# Reading side-chain swaps in a nanobody against uL22

The target is the bacterial large ribosomal subunit protein uL22.

Target sequence: METKATLRYGRIGPQKVRDIGVLILGKEAKIALGLLANLQRRGAFILAKLIKSALSNAKSKNPKTTPEDFYLKTVVVDGGPVAKRSRAAAMGRSTSIKKRTSHITVVLANKKNGSKS

Starting nanobody (VHH), numbered sequentially along the chain: EVQLVESGGGLVQPGGSLRLSCAASGFTFSDYSISWVRQAPGKGLEWVAVIISDGSLTDYVDSVKGRFTISRDNAKKSLYLQMNSLRAEDTAVYYCARPSTKGYILTPGGYDVRGQGTLVTVSS

The two are predicted to dock like this:
Amino acid sequence: METKATLRYGRIGPQKVRDIGVLILGKEAKIALGLLANLQRRGAFILAKLIKSALSNAKSKNPKTTPEDFYLKTVVVDGGPVAKRSRAAAMGRSTSIKKRTSHITVVLANKKNGSKS
Amino acid sequence: EVQLVESGGGLVQPGGSLRLSCAASGFTFSDYSISWVRQAPGKGLEWVAVIISDGSLTDYVDSVKGRFTISRDNAKKSLYLQMNSLRAEDTAVYYCARPSTKGYILTPGGYDVRGQGTLVTVSS
Repeated sequence: METKATLRYGRIGPQKVRDIGVLILGKEAKIALGLLANLQRRGAFILAKLIKSALSNAKSKNPKTTPEDFYLKTVVVDGGPVAKRSRAAAMGRSTSIKKRTSHITVVLANKKNGSKS
Repeated sequence: EVQLVESGGGLVQPGGSLRLSCAASGFTFSDYSISWVRQAPGKGLEWVAVIISDGSLTDYVDSVKGRFTISRDNAKKSLYLQMNSLRAEDTAVYYCARPSTKGYILTPGGYDVRGQGTLVTVSS
């Protein structure tokens, strides 16, 4: 069984999300949530919300579902639209500032490797 | 072209220490998390440690926690692994690797291994 959650147009650059994603890949969902809660990073907050959303989706389909049943199978991070902004600079000049966005999907899968953990 | 070149391996007695280095070129090193992975004789790849792009967060496989320290120097485009209290079980070829970026998908064990590795032998 797999469950997933997606955020589109997340206001975070894709590399910042991928950095946090590599820390949690393959971990049990419960362990990943604990790690993310301690990071004080916007990417960690976003990924934690997505994991919780995916677990809620799984629980809706099977009420016996627990976070211990799942591990992070995949984190998909695609670059979203890049917004350019102008800011006033000294002497009337302007500068362009890039604001990156991301489309992020978290996929959790059941642990089905025998009778342990 | 992306290159990751490992060095610093050798023969060491149990309880000894080694420091591995990885030199990166052909990509923007400071944009990527980098991992050390290892392959013991006759075994598959095992993830050992990871450090995120700015160096502020690290993680380790349980068997090396407290003994190994991963670090990076983005100015020198270099990755390091300080290995202390080495055990025979640490004997392996060590590789540095980027996460695989195939289709923007991060998966467990998806490592972009480019170098020949550096052999660490811990003999009792």

The structures and binding outcomes described here all come from computational prediction, and none is measured.

## 1. I52R

What happens when the binder's Ile52, in CDR2, becomes arginine?

Prediction: Predicted binding is greatly reduced, and the starting design remains the reference, the best design so far. Ile52 rests against the target's helical residues Asp19 and Leu23, whereas the arginine variant cannot be placed reliably. A long, charged side chain probably fits this spot poorly, even with an acid nearby.

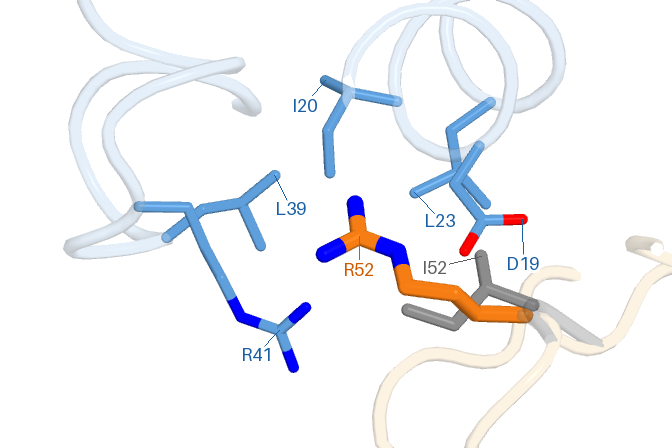
I52R is laid onto the earlier design's pose, with the old side chain gray, the new one orange, and target residues including Asp19, Leu23 and Arg41 blue. These views use one predicted model apiece and draw its polar contacts as dashes; only those that persist from model to model count as bonds in the text.

## 2. D59M

How does methionine fare in place of Asp59 in CDR2?

Prediction: The swap reduces predicted binding and is set aside. Asp59 forms a salt bridge with Lys27 in a target loop. Uncharged methionine cannot keep that pairing, which may be why the variant has no dependable docking position.

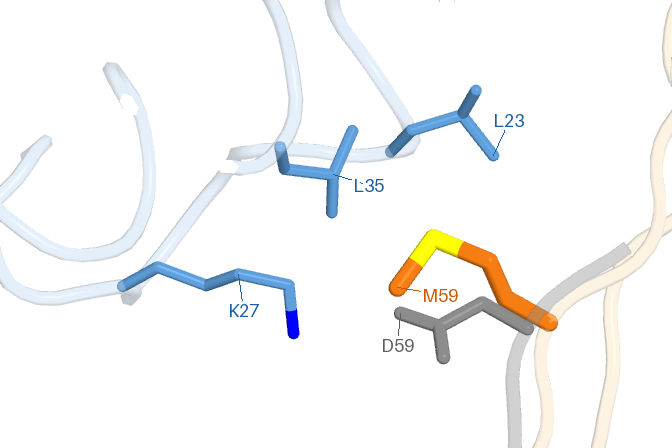
D59M is shown with target Leu23, Lys27 and Leu35.

## 3. I52S

What follows from a small, polar serine at binder position 52?

Prediction: A large reduction in predicted binding follows, so Ile52 stays. The bound arrangement is uncertain, but serine has little surface to replace isoleucine's contacts with target Asp19 and Leu23. Together with the arginine trial, this suggests a need for a medium-sized hydrophobic side chain.

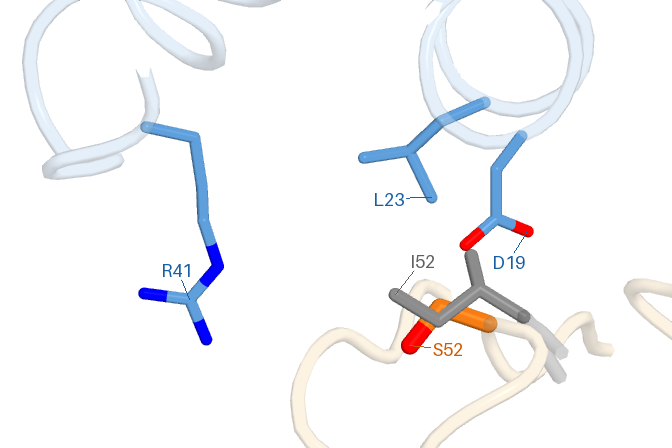
I52S appears beside target Asp19, Leu23 and Arg41.

## 4. L57Q

How does the design respond when CDR2's Leu57 becomes glutamine?

Prediction: Predicted binding is reduced, and the reference keeps leucine. Leu57 lies against the target's Leu23 and Leu39, while the variant's placement is unresolved. A polar amide is plausibly a poorer partner for those leucines, which offer it no side-chain hydrogen bonds.

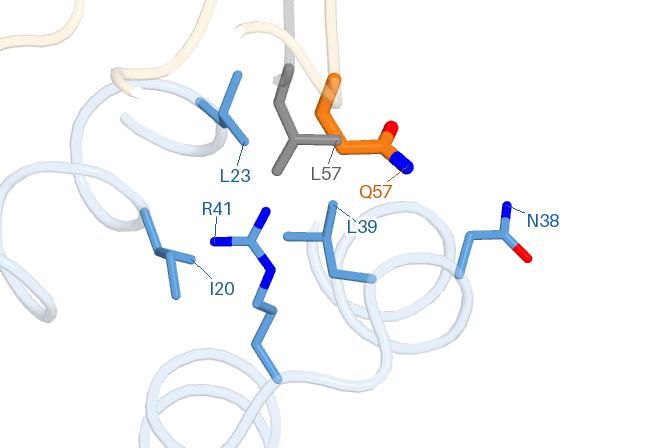
L57Q is drawn among target residues including Leu23, Leu39 and Arg41.

## 5. S33Y

What does exchanging Ser33 in CDR1 for tyrosine do?

Prediction: It greatly improves predicted binding, and this variant becomes the reference. Serine only grazes Gln15, Asp19 and Val22 on the target helix. Tyrosine settles against Arg18 and Val22, and the binder's Val50 also gains contact with Val22. The broad ring likely fills space that serine leaves open.

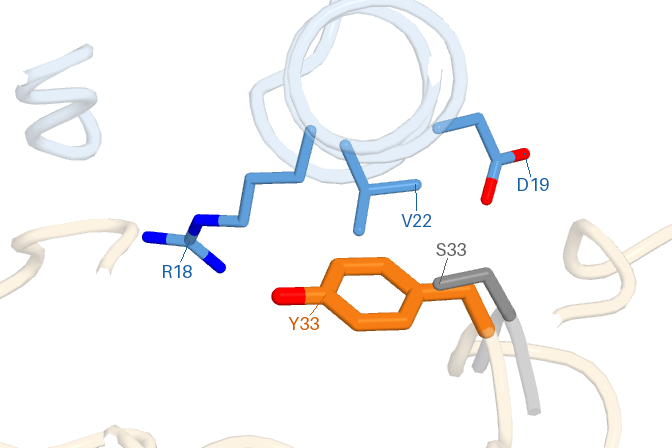
S33Y is shown with target Arg18, Asp19 and Val22.

## 6. Y104G

What is the effect of replacing CDR3's Tyr104 with glycine?

Prediction: Predicted binding is essentially unchanged, so the reference retains tyrosine. The ring's contacts with Val77 and Asp78 on a target strand disappear, but the backbone-to-backbone hydrogen bond with Val77 survives. That bond needs no side chain and may be this position's main contribution.

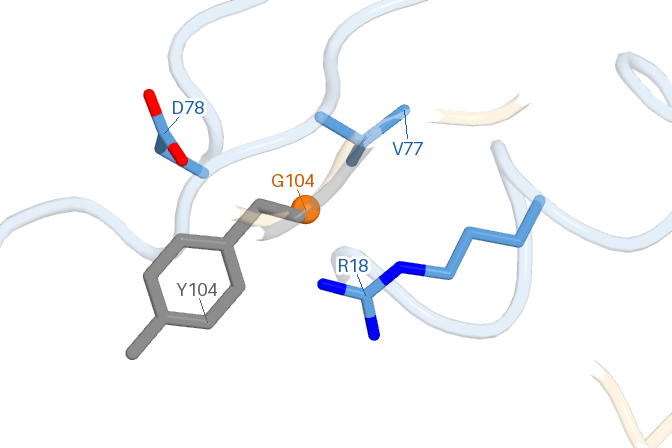
Y104G appears with target Arg18, Val77 and Asp78.

## 7. S53N

How does asparagine compare with Ser53 in CDR2?

Prediction: With asparagine, predicted binding is sharply reduced, and serine stays. Ser53 hydrogen-bonds to target Asp19 through both backbone and side chain, while the variant yields no trustworthy complex. Asparagine is also polar, but may be too long to reproduce that geometry.

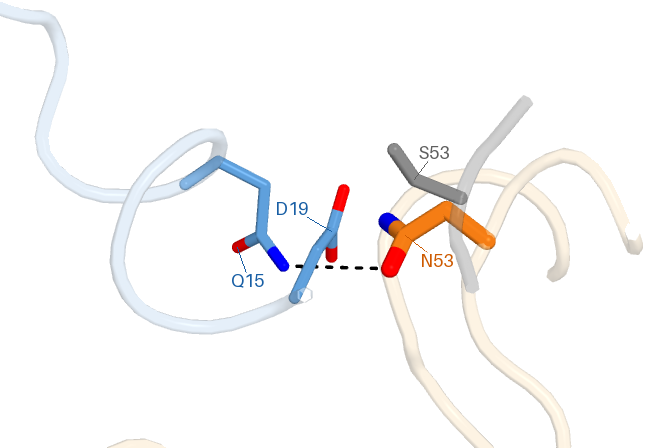
S53N is drawn beside target Gln15 and Asp19.

## 8. Y33A

What if the binder's Tyr33 becomes alanine?

Prediction: Predicted binding is greatly reduced, so tyrosine is kept. Alanine still touches target Val22 and makes a backbone hydrogen bond to Asp19, and the binder's Pro99 gains contact with Val22, but the contact from position 33 to target Arg18 is lost. Both alanine and serine trail tyrosine by a wide margin, which points to the value of its larger surface.

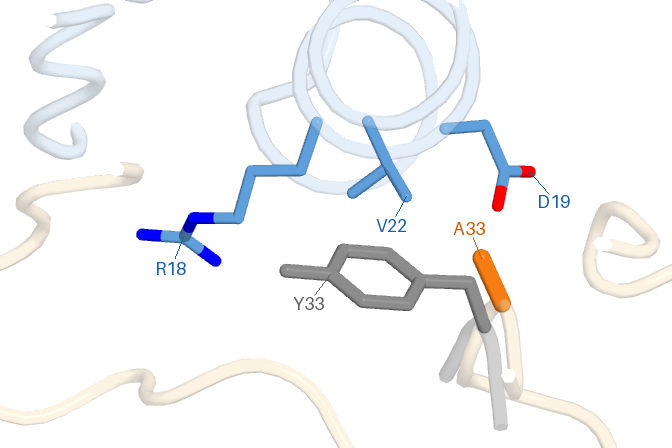
Y33A is shown with target Arg18, Asp19 and Val22.

## 9. D59L

Where does leucine at binder position 59 leave the design?

Prediction: It leaves predicted binding much reduced, and the swap is dropped. Leucine is close to aspartate in shape but cannot form the salt bridge with target Lys27. No reliable binding mode emerges, and as with methionine, the missing charge is the likely cause.

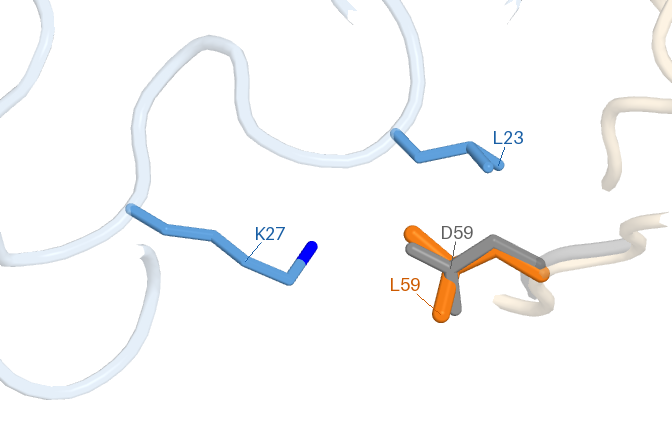
D59L is overlaid on the earlier design's pose, with target Leu23 and Lys27.

## 10. S53P

What comes of swapping the binder's Ser53 for proline?

Prediction: Predicted binding is strongly reduced, and the reference stands. Proline has neither a hydroxyl nor a backbone NH to donate to target Asp19, and it restricts the loop's shape. The variant's own contacts are uncertain, but both swaps here suggest that serine's compact hydrogen bonding matters.

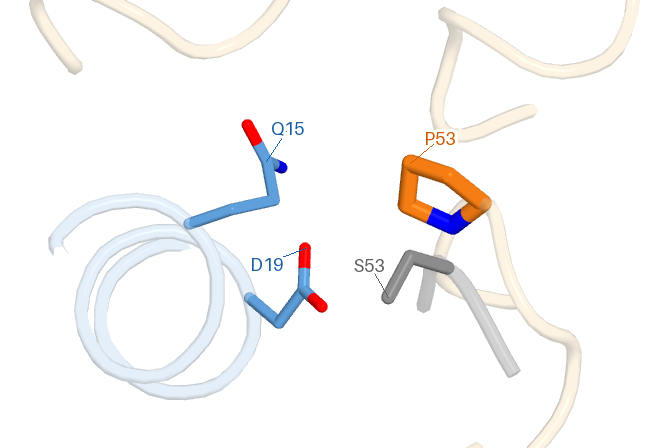
S53P appears beside target Gln15 and Asp19.

## 11. P99V

How does valine perform in place of Pro99 in CDR3?

Prediction: Valine improves predicted binding and joins Tyr33 in the new reference. In the outgoing reference, Pro99 has no consistent target contact, whereas Val99 meets the target's hydrophobic Val22.

Other binder residues adjust too. Tyr33 now leans on target Asp19 and hydrogen-bonds to its backbone and side chain. Meanwhile, Val50 loses contact with target Val22, Ile52 loses target Leu23, and Ser53 gives up its backbone bond to Asp19. The benefit may come from this rearrangement as well as from valine's own contact.

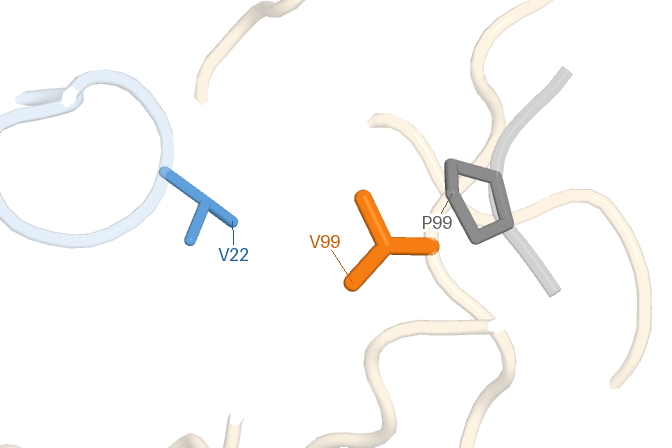
P99V is shown with target Val22.

## 12. Y104G

With Val99 in place, what does changing the binder's Tyr104 to glycine do?

Prediction: This time predicted binding is improved, and Gly104 enters the reference. Tyrosine's contacts with target Arg18, Val77 and Asp78 go, while the backbone bond to Val77 remains. The contacts alone do not explain the gain, though glycine's flexibility might help the loop settle. Comparison with trial 6 shows that a swap's effect can depend on the rest of the binder.

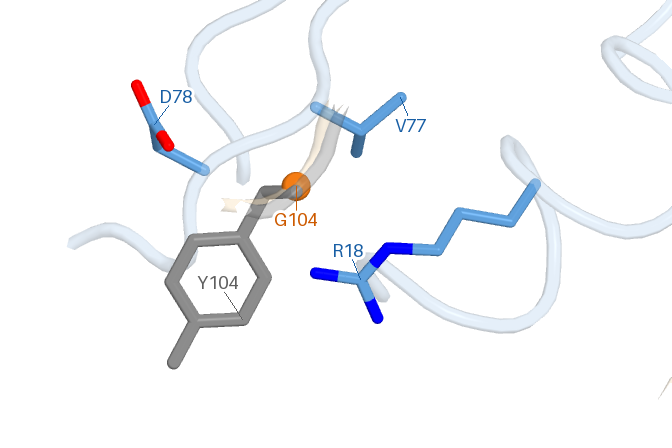
Y104G is drawn with target Arg18, Val77 and Asp78.

## 13. G104V

What happens if the binder's Gly104 becomes valine?

Prediction: The result is a large reduction in predicted binding, so glycine stays. Valine keeps the backbone bond to target Val77 and adds contact with Val77 and Asp78, so lost contacts cannot account for this. One possibility is that its branching next to the backbone strains a loop shape that glycine adopts easily and tyrosine tolerates.

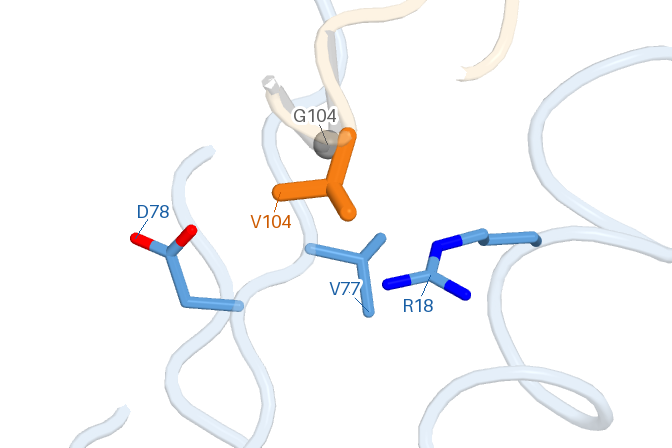
G104V appears with target Arg18, Val77 and Asp78.

## 14. V99W

How does tryptophan compare with valine at binder position 99?

Prediction: Tryptophan reduces predicted binding and is not carried forward. It maintains the contact with target Val22 and also reaches Leu25. The wider reach does not explain the decline, but the bulky ring may disturb a fit that accommodates compact valine.

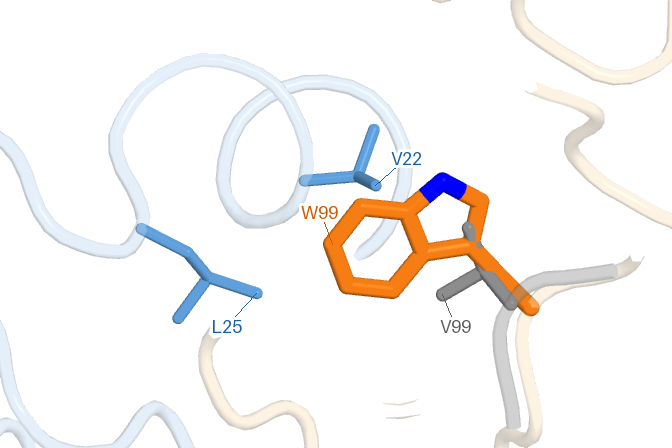
V99W is shown beside target Val22 and Leu25.

## 15. T58I

What is the effect of isoleucine in place of CDR2's Thr58?

Prediction: Predicted binding is about the same, and the reference keeps threonine. Either side chain only brushes target Leu23, so the extra hydrophobicity probably has little to act on. The binder's Ser56 gains a hydrogen bond to target Arg41, without evident benefit.

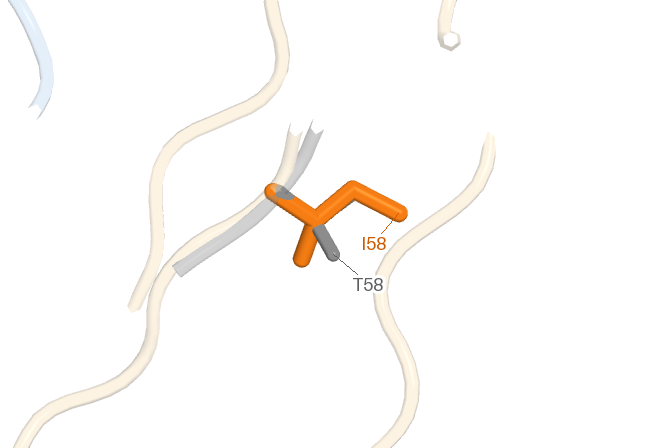
T58I is shown with no target residue near enough to be drawn.

## 16. D59I

How does the design fare when the binder's Asp59 becomes isoleucine?

Prediction: Predicted binding is greatly reduced, and aspartate remains. Isoleucine cannot pair with target Lys27, and the variant finds no convincing orientation. Methionine, leucine and isoleucine differ in shape, yet each falls behind its reference, which suggests that the salt bridge is important.

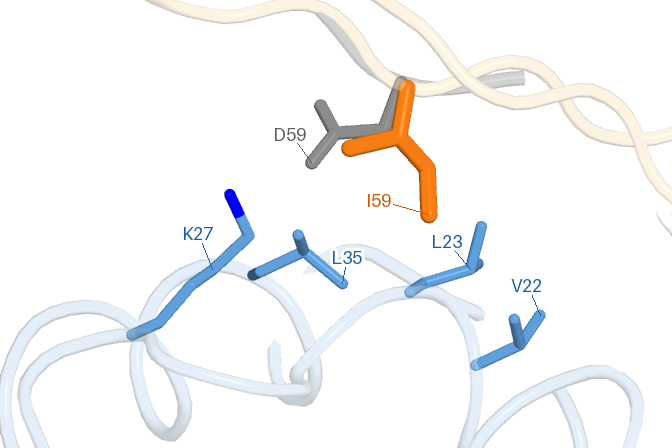
D59I is laid onto the earlier design's pose, with target Val22, Leu23, Lys27 and Leu35.

## The resulting design

The best design in the series carries S33Y, P99V and Y104G. Its predicted binding is greatly improved over the start, and its interface is modelled with confidence.

Final sequence: EVQLVESGGGLVQPGGSLRLSCAASGFTFSDYYISWVRQAPGKGLEWVAVIISDGSLTDYVDSVKGRFTISRDNAKKSLYLQMNSLRAEDTAVYYCARVSTKGGILTPGGYDVRGQGTLVTVSS

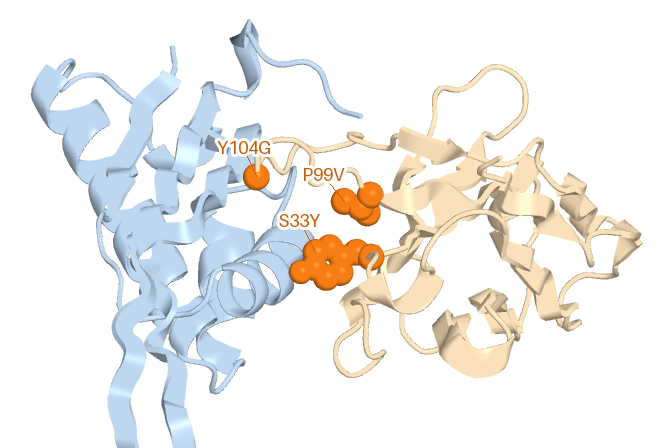
The whole final complex shows the target in pale blue and the binder in pale orange, with orange spheres marking S33Y, P99V and Y104G.

## What uL22 wants from a binder

Along the target helix, the predictions favor a large aromatic side chain supported by moderate hydrophobic ones. The binder's Tyr33 covers Arg18, Asp19 and Val22 and hydrogen-bonds to Asp19. Around it, Val99 meets target Val22, Ile52 meets target Asp19, and Leu57 lies against target Leu23 and Arg41. An acid at binder position 59 is favored opposite target Lys27. Serine is the preferred residue tried at binder position 53, although those comparisons precede the rearrangement that comes with Val99.

Along the target strand, the predictions favor backbone pairing, with the binder's Gly104 bonded to Val77 and its Leu106 to Val75. Leu106 also nestles among target Arg18, Gly21 and Leu25. Nearby, Ile105 touches target Val76, Thr107 touches target Thr74, and Pro108 touches target Leu25, Gly26 and Lys73. Binder positions 105 to 108 are never varied, so their side-chain preferences remain untested.

The predictions argue against small residues at binder position 33, arginine or serine at 52, asparagine or proline at 53, glutamine at 57, and hydrophobic replacements at 59. They also disfavor tryptophan at 99 and valine at 104, where touching more of the target comes with weaker predicted binding.